The target is a 3-hydroxyacyl-CoA dehydrogenase from Betaproteobacteria, possibly just one domain of it: MSNFIVRKVAVLGAGVMGAQIAAHCVNAKVPVVLFDLPAKEGPKNGIVLKAIEGLKKLSPAPLGNKDDAACIEVANYDDHLELLKGCDLIIEA

The binder starts as this 118-residue nanobody: EVKLVESGGGLVQPGGSLRLSCAASGFTGIFYVMGWYRQTPGKQRDLVADIYSSGRINYGDSVKGRFTISRDNTKNTVYLQMNSLKPEDTAVYYCAALRVEGPPRLYWGQGTQVTVSS

Here is the predicted structure of the unmutated complex.
Amino acid sequence: MSNFIVRKVAVLGAGVMGAQIAAHCVNAKVPVVLFDLPAKEGPKNGIVLKAIEGLKKLSPAPLGNKDDAACIEVANYDDHLELLKGCDLIIEA
Amino acid sequence: EVKLVESGGGLVQPGGSLRLSCAASGFTGIFYVMGWYRQTPGKQRDLVADIYSSGRINYGDSVKGRFTISRDNTKNTVYLQMNSLKPEDTAVYYCAALRVEGPPRLYWGQGTQVTVSS
Repeated sequence: MSNFIVRKVAVLGAGVMGAQIAAHCVNAKVPVVLFDLPAKEGPKNGIVLKAIEGLKKLSPAPLGNKDDAACIEVANYDDHLELLKGCDLIIEA
Repeated sequence: EVKLVESGGGLVQPGGSLRLSCAASGFTGIFYVMGWYRQTPGKQRDLVADIYSSGRINYGDSVKGRFTISRDNTKNTVYLQMNSLKPEDTAVYYCAALRVEGPPRLYWGQGTQVTVSS
């Protein structure tokens, strides 16, 4: 018998749902990368970073530990599509 | 429904050329990025080349200078011109396209076999 093992997840779309899906992956100790468009101004991953900061303000808290927000890998479609190579599951949010 | 259909694969001798095409149907917009990935048995898919709606292009290191990607947005089609083919280029080549308007969606073709052998 083989066990199903998800080693890394990619989440496309850093809206409210996408960010929470990424948080759940972190809670389950599953590596996750969260993607959105590059920001037009400021850090290119700014859209994803803002979504992650928003997780810290939600009630009930999506992250079991707020410090675990740093475990969500941040990415954008311009710079980081190569990260999909290592992902066993792609979730479109 | 969006579908990606690859064509142009086949058997070719080392040093030869092939041109791959991938046409999208069921979508009237412009994909944010279209591209080609390749996979050999037992390995992950590797980026060969991609081309953004902006015109930006990336190539994998092993194909730079030999392969050329282009796209025709009026036909929602991406092309890969493969020159100076080597046995190491033997793989299944997959077309991929990303739409980002509305919910983001990553589409894959069924793949086309390219074999470089004497």

The site on the target mixes nonpolar side chains (Leu12, Leu37, Tyr77, Leu81) with charged ones (Asp78, Asp79, Lys85, Glu92). The nanobody's CDR1 and CDR2 loops meet target Tyr77 and Asp78, CDR3 reaches across to Leu12 and Glu92, and the framework touches Lys85. All structures and outcomes here are computational predictions, and none has been measured in an experiment. Each round alters the parent sequence, meaning the best design so far.

Round 1 changes binder Arg56 to Tyr in CDR2, where the arginine hydrogen-bonds to the backbone of target Asp78. The variant ranks far worse and cannot be placed reliably on the target. A rigid aromatic ring may fit poorly beside this acidic loop.

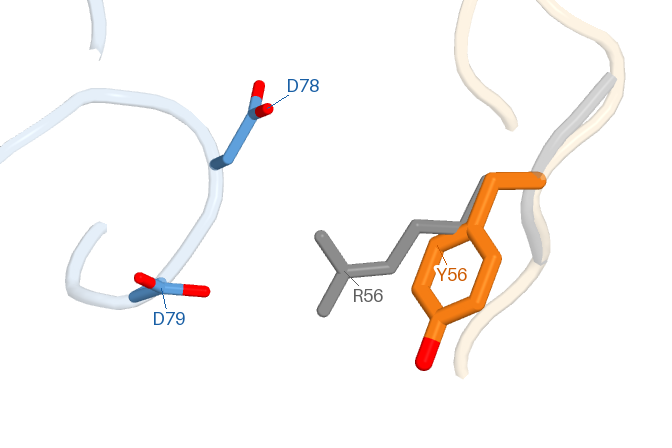
Arg56 to Tyr, overlaid on the parent's pose, with the old side chain gray, the new one orange, and target Asp78 and Asp79 blue. In every panel, a dashed line is a polar contact in that particular model; a bond that most other predictions lack is treated as absent in the text.

Round 2 takes the same residue, with its bond to target Asp78, and changes Arg56 to Lys. This ranks better and becomes the parent sequence. Lysine keeps both the positive charge and the backbone bond, so the contacts do not explain the gain.

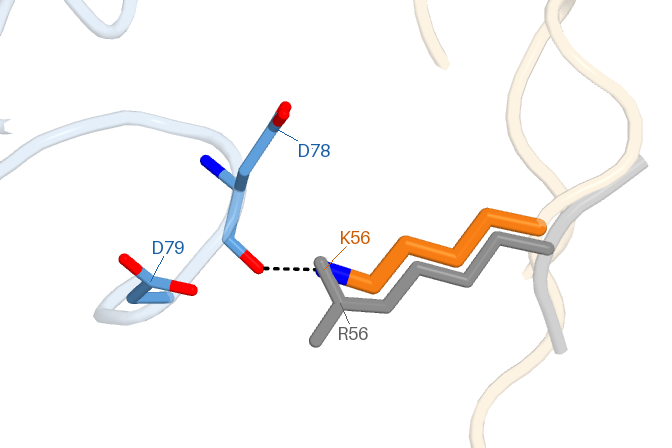
Arg56 to Lys, beside target Asp78 and Asp79.

Round 3 changes Val33 to Pro in CDR1, where the valine only grazes target Leu81. The change is predicted to be severely damaging, and no dependable binding pose emerges. Proline restricts the backbone and lacks an amide hydrogen, which may distort this segment.

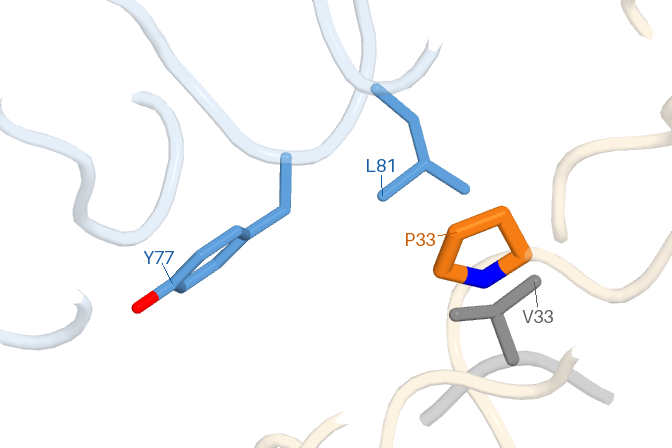
Val33 to Pro, near target Tyr77 and Leu81.

Round 4 changes Tyr52 to Arg in CDR2. The tyrosine rests against target Asp78 and hydrogen-bonds to the backbone there and at Tyr77. The variant outperforms its parent in silico and is carried forward. Arginine keeps those contacts and adds a salt bridge to Asp78, so matching the loop's negative charge probably helps. Elsewhere, binder Val33 and Tyr37 engage target Leu81, and binder Asp46 settles against target Lys85, which loses its bond to binder Gln44.

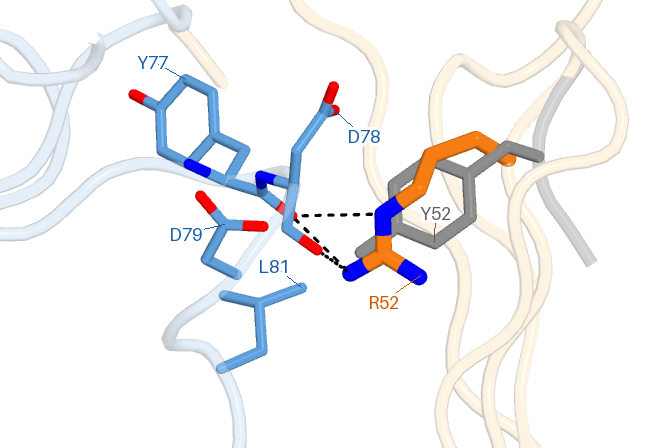
Tyr52 to Arg, with target Tyr77, Asp78, Asp79 and Leu81.

Round 5 changes Ile30 to Thr, at a CDR1 position with no lasting target contact. The ranking is about the same, and the parent sequence stays. Threonine also leaves the target alone.

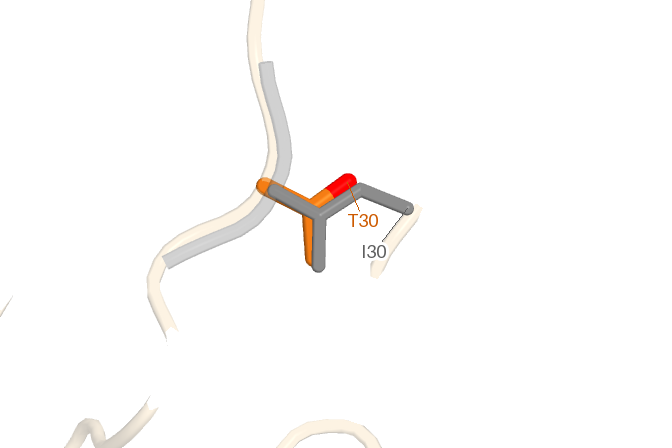
Ile30 to Thr, with no target residue close enough to draw.

Round 6 changes Ser53 to Asp in CDR2, where the serine has no stable partner on the target. The change is predicted to be tolerated, without benefit, and is not kept. Aspartate finds no partner either.

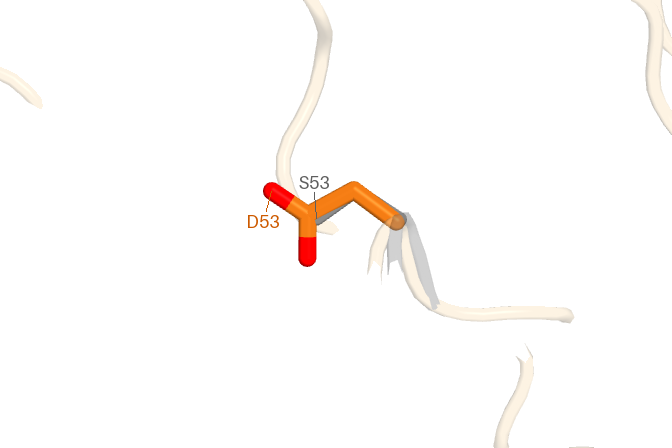
Ser53 to Asp, with no target residue in drawing range.

Round 7 combines Arg52 to Gly, Arg105 to Leu and Leu106 to Val. Arg52 holds target Tyr77 and Asp78. In CDR3, Arg105 forms a salt bridge with target Glu92, while Leu106 touches target Leu12 and bonds to Glu92 through its backbone. The combination ranks far lower. Gly52 loses contact, Leu105 meets Glu92 without a countercharge, Val106 only brushes its partners, and binder Lys56 loses its bond to Asp78. These losses probably add up, but no single change can be blamed.

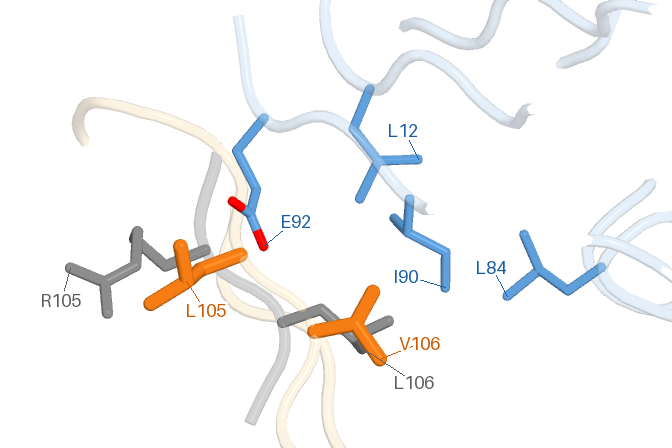
Leu106 to Val and Arg105 to Leu, with target Leu12, Leu84, Ile90 and Glu92.

Round 8 changes Pro104 to Tyr in CDR3, where the proline nestles against target Leu12 and Gly13. The variant underperforms badly in silico, and its position on the target becomes uncertain. The loop may depend on proline's compact, rigid shape.

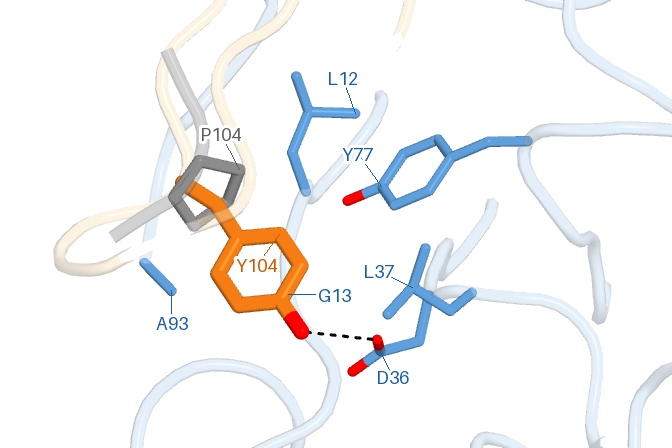
Pro104 to Tyr, among target residues including Leu12, Gly13, Tyr77 and Ala93.

Round 9 changes Val100 to Ile in CDR3, where the valine lies against target Leu37 and Tyr77. It ranks level with the parent sequence, which is retained. Isoleucine covers the same residues, suggesting room for a slightly larger nonpolar group, though binder Lys56 loses its bond to target Asp78.

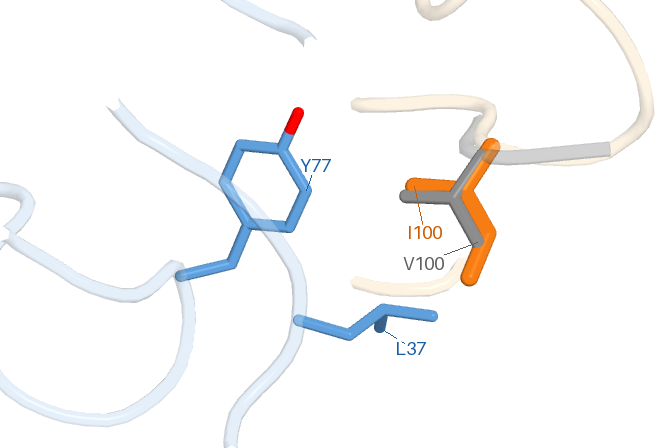
Val100 to Ile, beside target Leu37 and Tyr77.

Round 10 changes Pro104 to Gly, removing the ring that meets target Leu12 and Gly13. The result ranks far worse. Yet Gly104 makes backbone hydrogen bonds to target Leu12 and Tyr77, while binder Pro103 and Arg105 gain packing against target Ala93 and Glu92, respectively. Those additions apparently cannot make up for the ring's fit and stiffness.

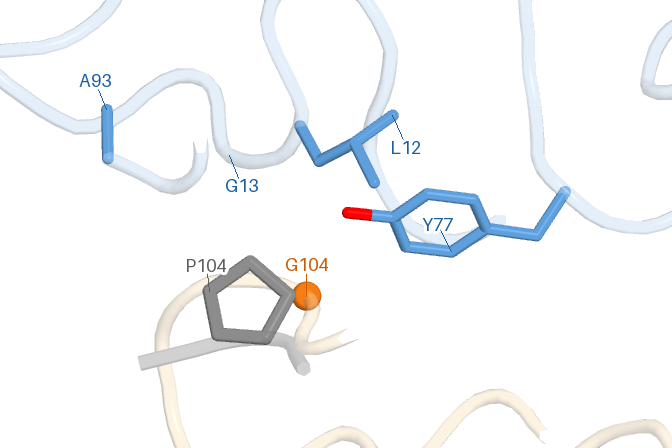
Pro104 to Gly, with target Leu12, Gly13, Tyr77 and Ala93.

Round 11 changes Arg105 to Asn, replacing the salt-bridge partner of target Glu92. The ranking hardly moves, so arginine stays. Asparagine hydrogen-bonds to Glu92, which suggests that a neutral polar partner is enough.

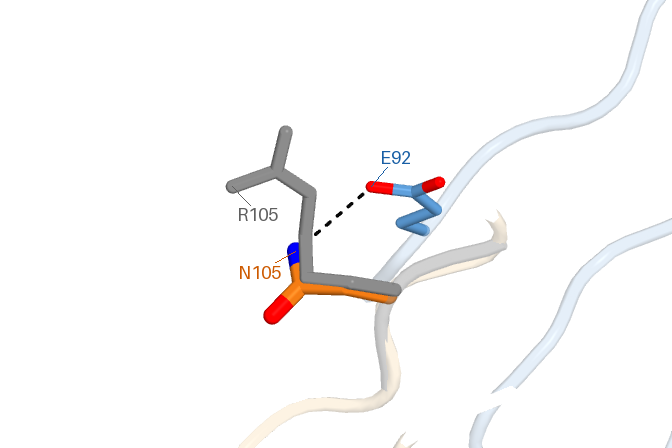
Arg105 to Asn, next to target Glu92.

Round 12 changes Lys56 to Asn. In the current parent, the lysine leans on target Asp78, bonds to its backbone and forms a salt bridge with Asp79. The change is predicted to be neutral and is not adopted. Asparagine keeps none of these contacts, so they seem dispensable here, perhaps because binder Arg52 holds the same loop.

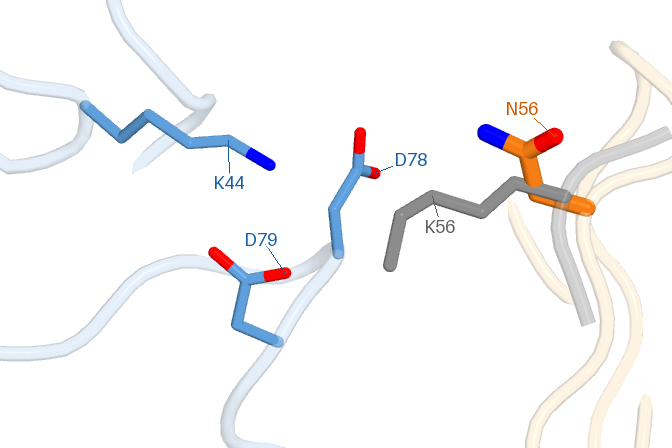
Lys56 to Asn, with target Lys44, Asp78 and Asp79.

Round 13 changes Asp50 to Asn, at a CDR2 position that just skims target Leu81. This is predicted to be highly damaging. Asparagine skims Leu81 too, but binder Tyr37 and Arg52 lose their bonds to target Leu81 and Tyr77, and binder Asp46 no longer presses on target Lys85. The aspartate's charge may help organize neighboring binder side chains.

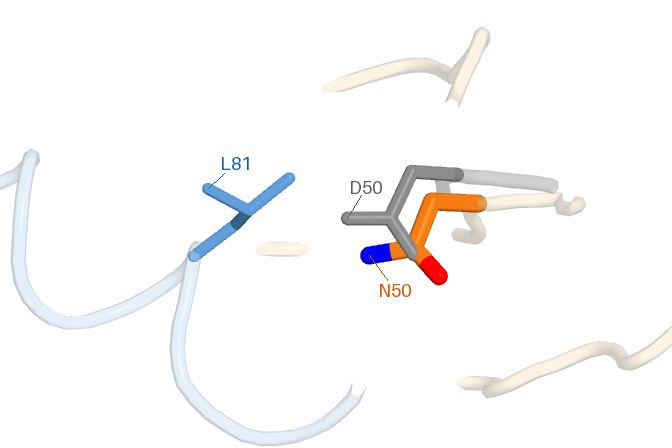
Asp50 to Asn, near target Leu81.

Round 14 changes Val33 to Phe, where the valine now sits against target Leu81. The variant ranks much lower. Phenylalanine still meets Leu81, but binder Tyr32 and Lys56 lose contacts with target Asp78, as does binder Asp46 with target Lys85. The larger ring probably nudges the surfaces apart.

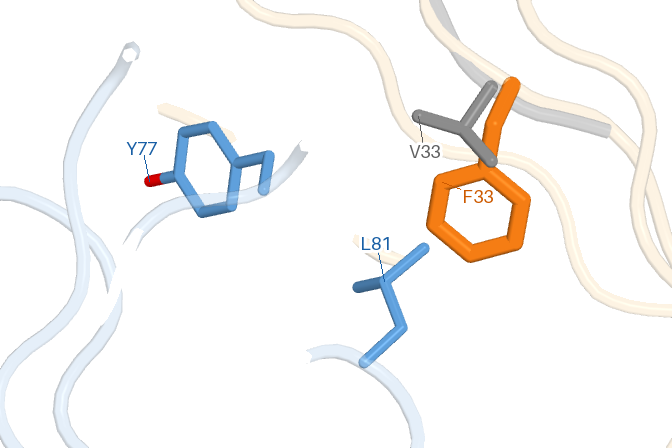
Val33 to Phe, beside target Tyr77 and Leu81.

Round 15 changes Pro104 to Met, again at the contact with target Leu12 and Gly13. It underperforms by a wide margin in silico, with no convincing docked arrangement. Taken with tyrosine and glycine, this suggests that the position needs proline's geometry, which a flexible hydrophobic chain cannot supply.

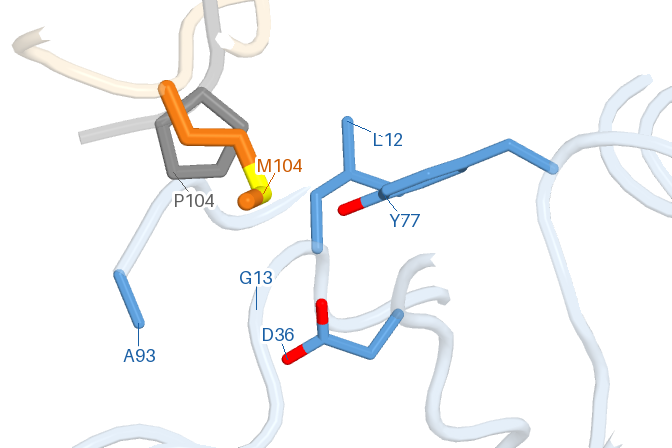
Pro104 to Met, among target residues including Leu12, Gly13 and Ala93.

Round 16 changes Lys56 to Arg, restoring the original residue where lysine contacts target Asp78 and Asp79. The two rank about equally, and lysine remains. Arginine makes the same contacts while approaching the like charge of target Lys44. Lysine's earlier advantage may have depended on the surrounding sequence.

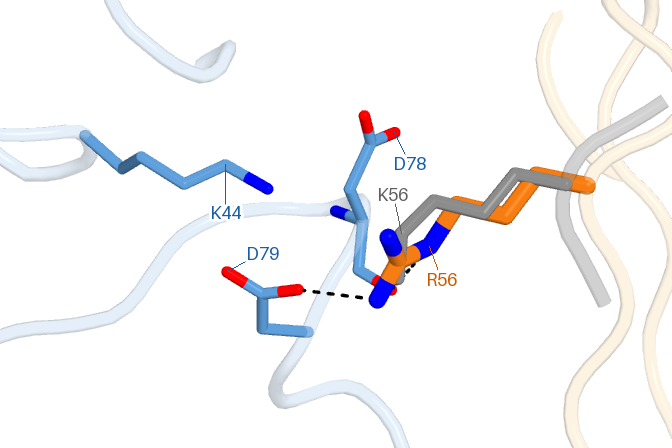
Lys56 to Arg, with target Lys44, Asp78 and Asp79.

Round 17 changes Val100 to Asp, at the contact with target Leu37 and Tyr77. The variant ranks worse. Aspartate still touches Leu37 but loses Tyr77, and a charge is probably costly on a patch that accepts valine and isoleucine.

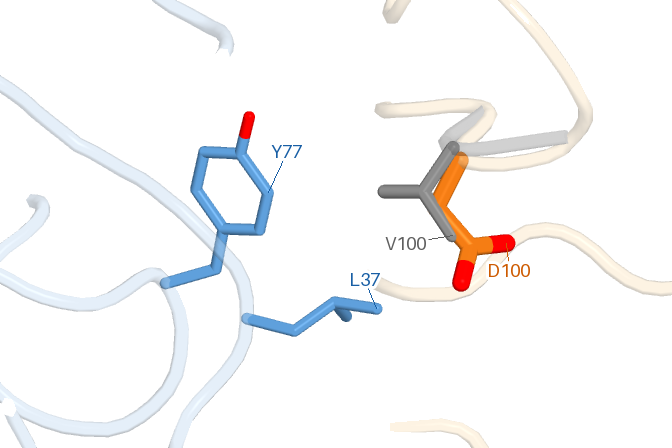
Val100 to Asp, beside target Leu37 and Tyr77.

Round 18 combines Leu98 to Ala, Val100 to Ile and Pro103 to Glu, all in CDR3. Leu98 rests on target Tyr77, Val100 on target Leu37 and Tyr77, and Pro103 grazes target Ala93. The set ranks far worse and yields no trustworthy pose. Since Ile100 alone is tolerated, the likely causes are the shortened side chain at 98, the new charge at 103, or the combination.

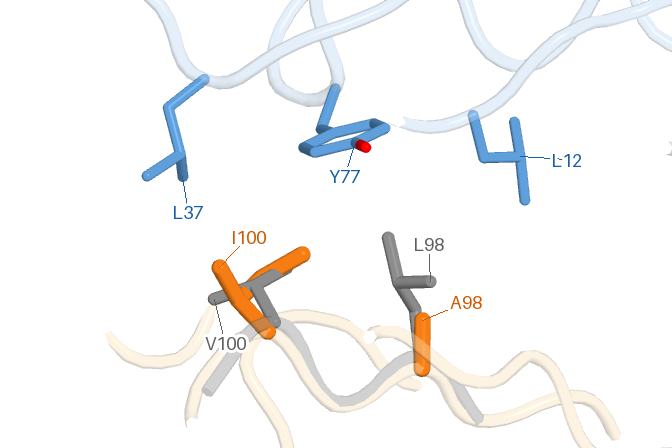
Val100 to Ile and Leu98 to Ala, overlaid on the parent's pose, with target Leu12, Leu37 and Tyr77.

Round 19 combines Ile30 to Thr, Ser54 to Asp and Pro103 to Gly, one in each CDR. Neither Ile30 nor Ser54 holds the target, and Pro103 only brushes target Ala93. Together they are predicted to be advantageous, and all are kept. None of the new residues makes a lasting target contact, so the contacts leave the gain unexplained. Thr30 alone is neutral, and the other changes are never isolated.

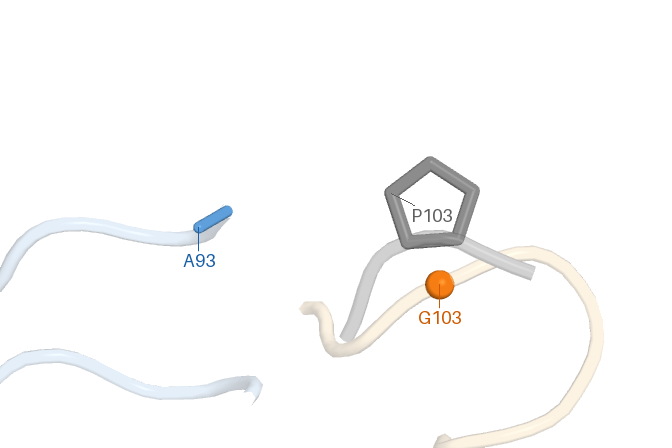
Pro103 to Gly, near target Ala93.

The best design overall carries Ile30 to Thr, Tyr52 to Arg, Ser54 to Asp, Arg56 to Lys and Pro103 to Gly. It ranks far higher than the start, and its interface is modeled with confidence.

Its sequence is: EVKLVESGGGLVQPGGSLRLSCAASGFTGTFYVMGWYRQTPGKQRDLVADIRSDGKINYGDSVKGRFTISRDNTKNTVYLQMNSLKPEDTAVYYCAALRVEGGPRLYWGQGTQVTVSS

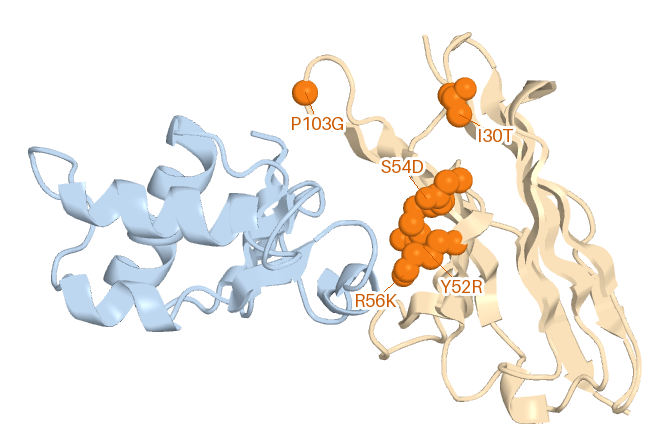
The whole final complex, with the target pale blue, the binder pale orange and the side chains that differ from the start as orange spheres.

Against this target, the predictions favor hydrogen-bond donors and positive charge facing the loop from Tyr77 to Asp79. Arginine at binder position 52 is the clearest example, although the final model shows its backbone bonds and packing without the salt bridge. Binder Tyr32 and Asn58 also hold this loop. Position 56 accepts lysine, arginine or asparagine, while tyrosine fares poorly.

On the nonpolar surfaces, the models favor a close fit: binder Val33 on target Leu81, binder Leu98 and a valine or isoleucine at 100 around target Tyr77, and binder Pro104 and Leu106 on target Leu12. Target Glu92 pairs with either arginine or asparagine at 105, and target Lys85 with framework Asp46. The predictions argue against proline or a bulky ring at 33, a negative charge at 100, replacing Pro104, and neutralizing binder Asp50, even though it scarcely reaches the target.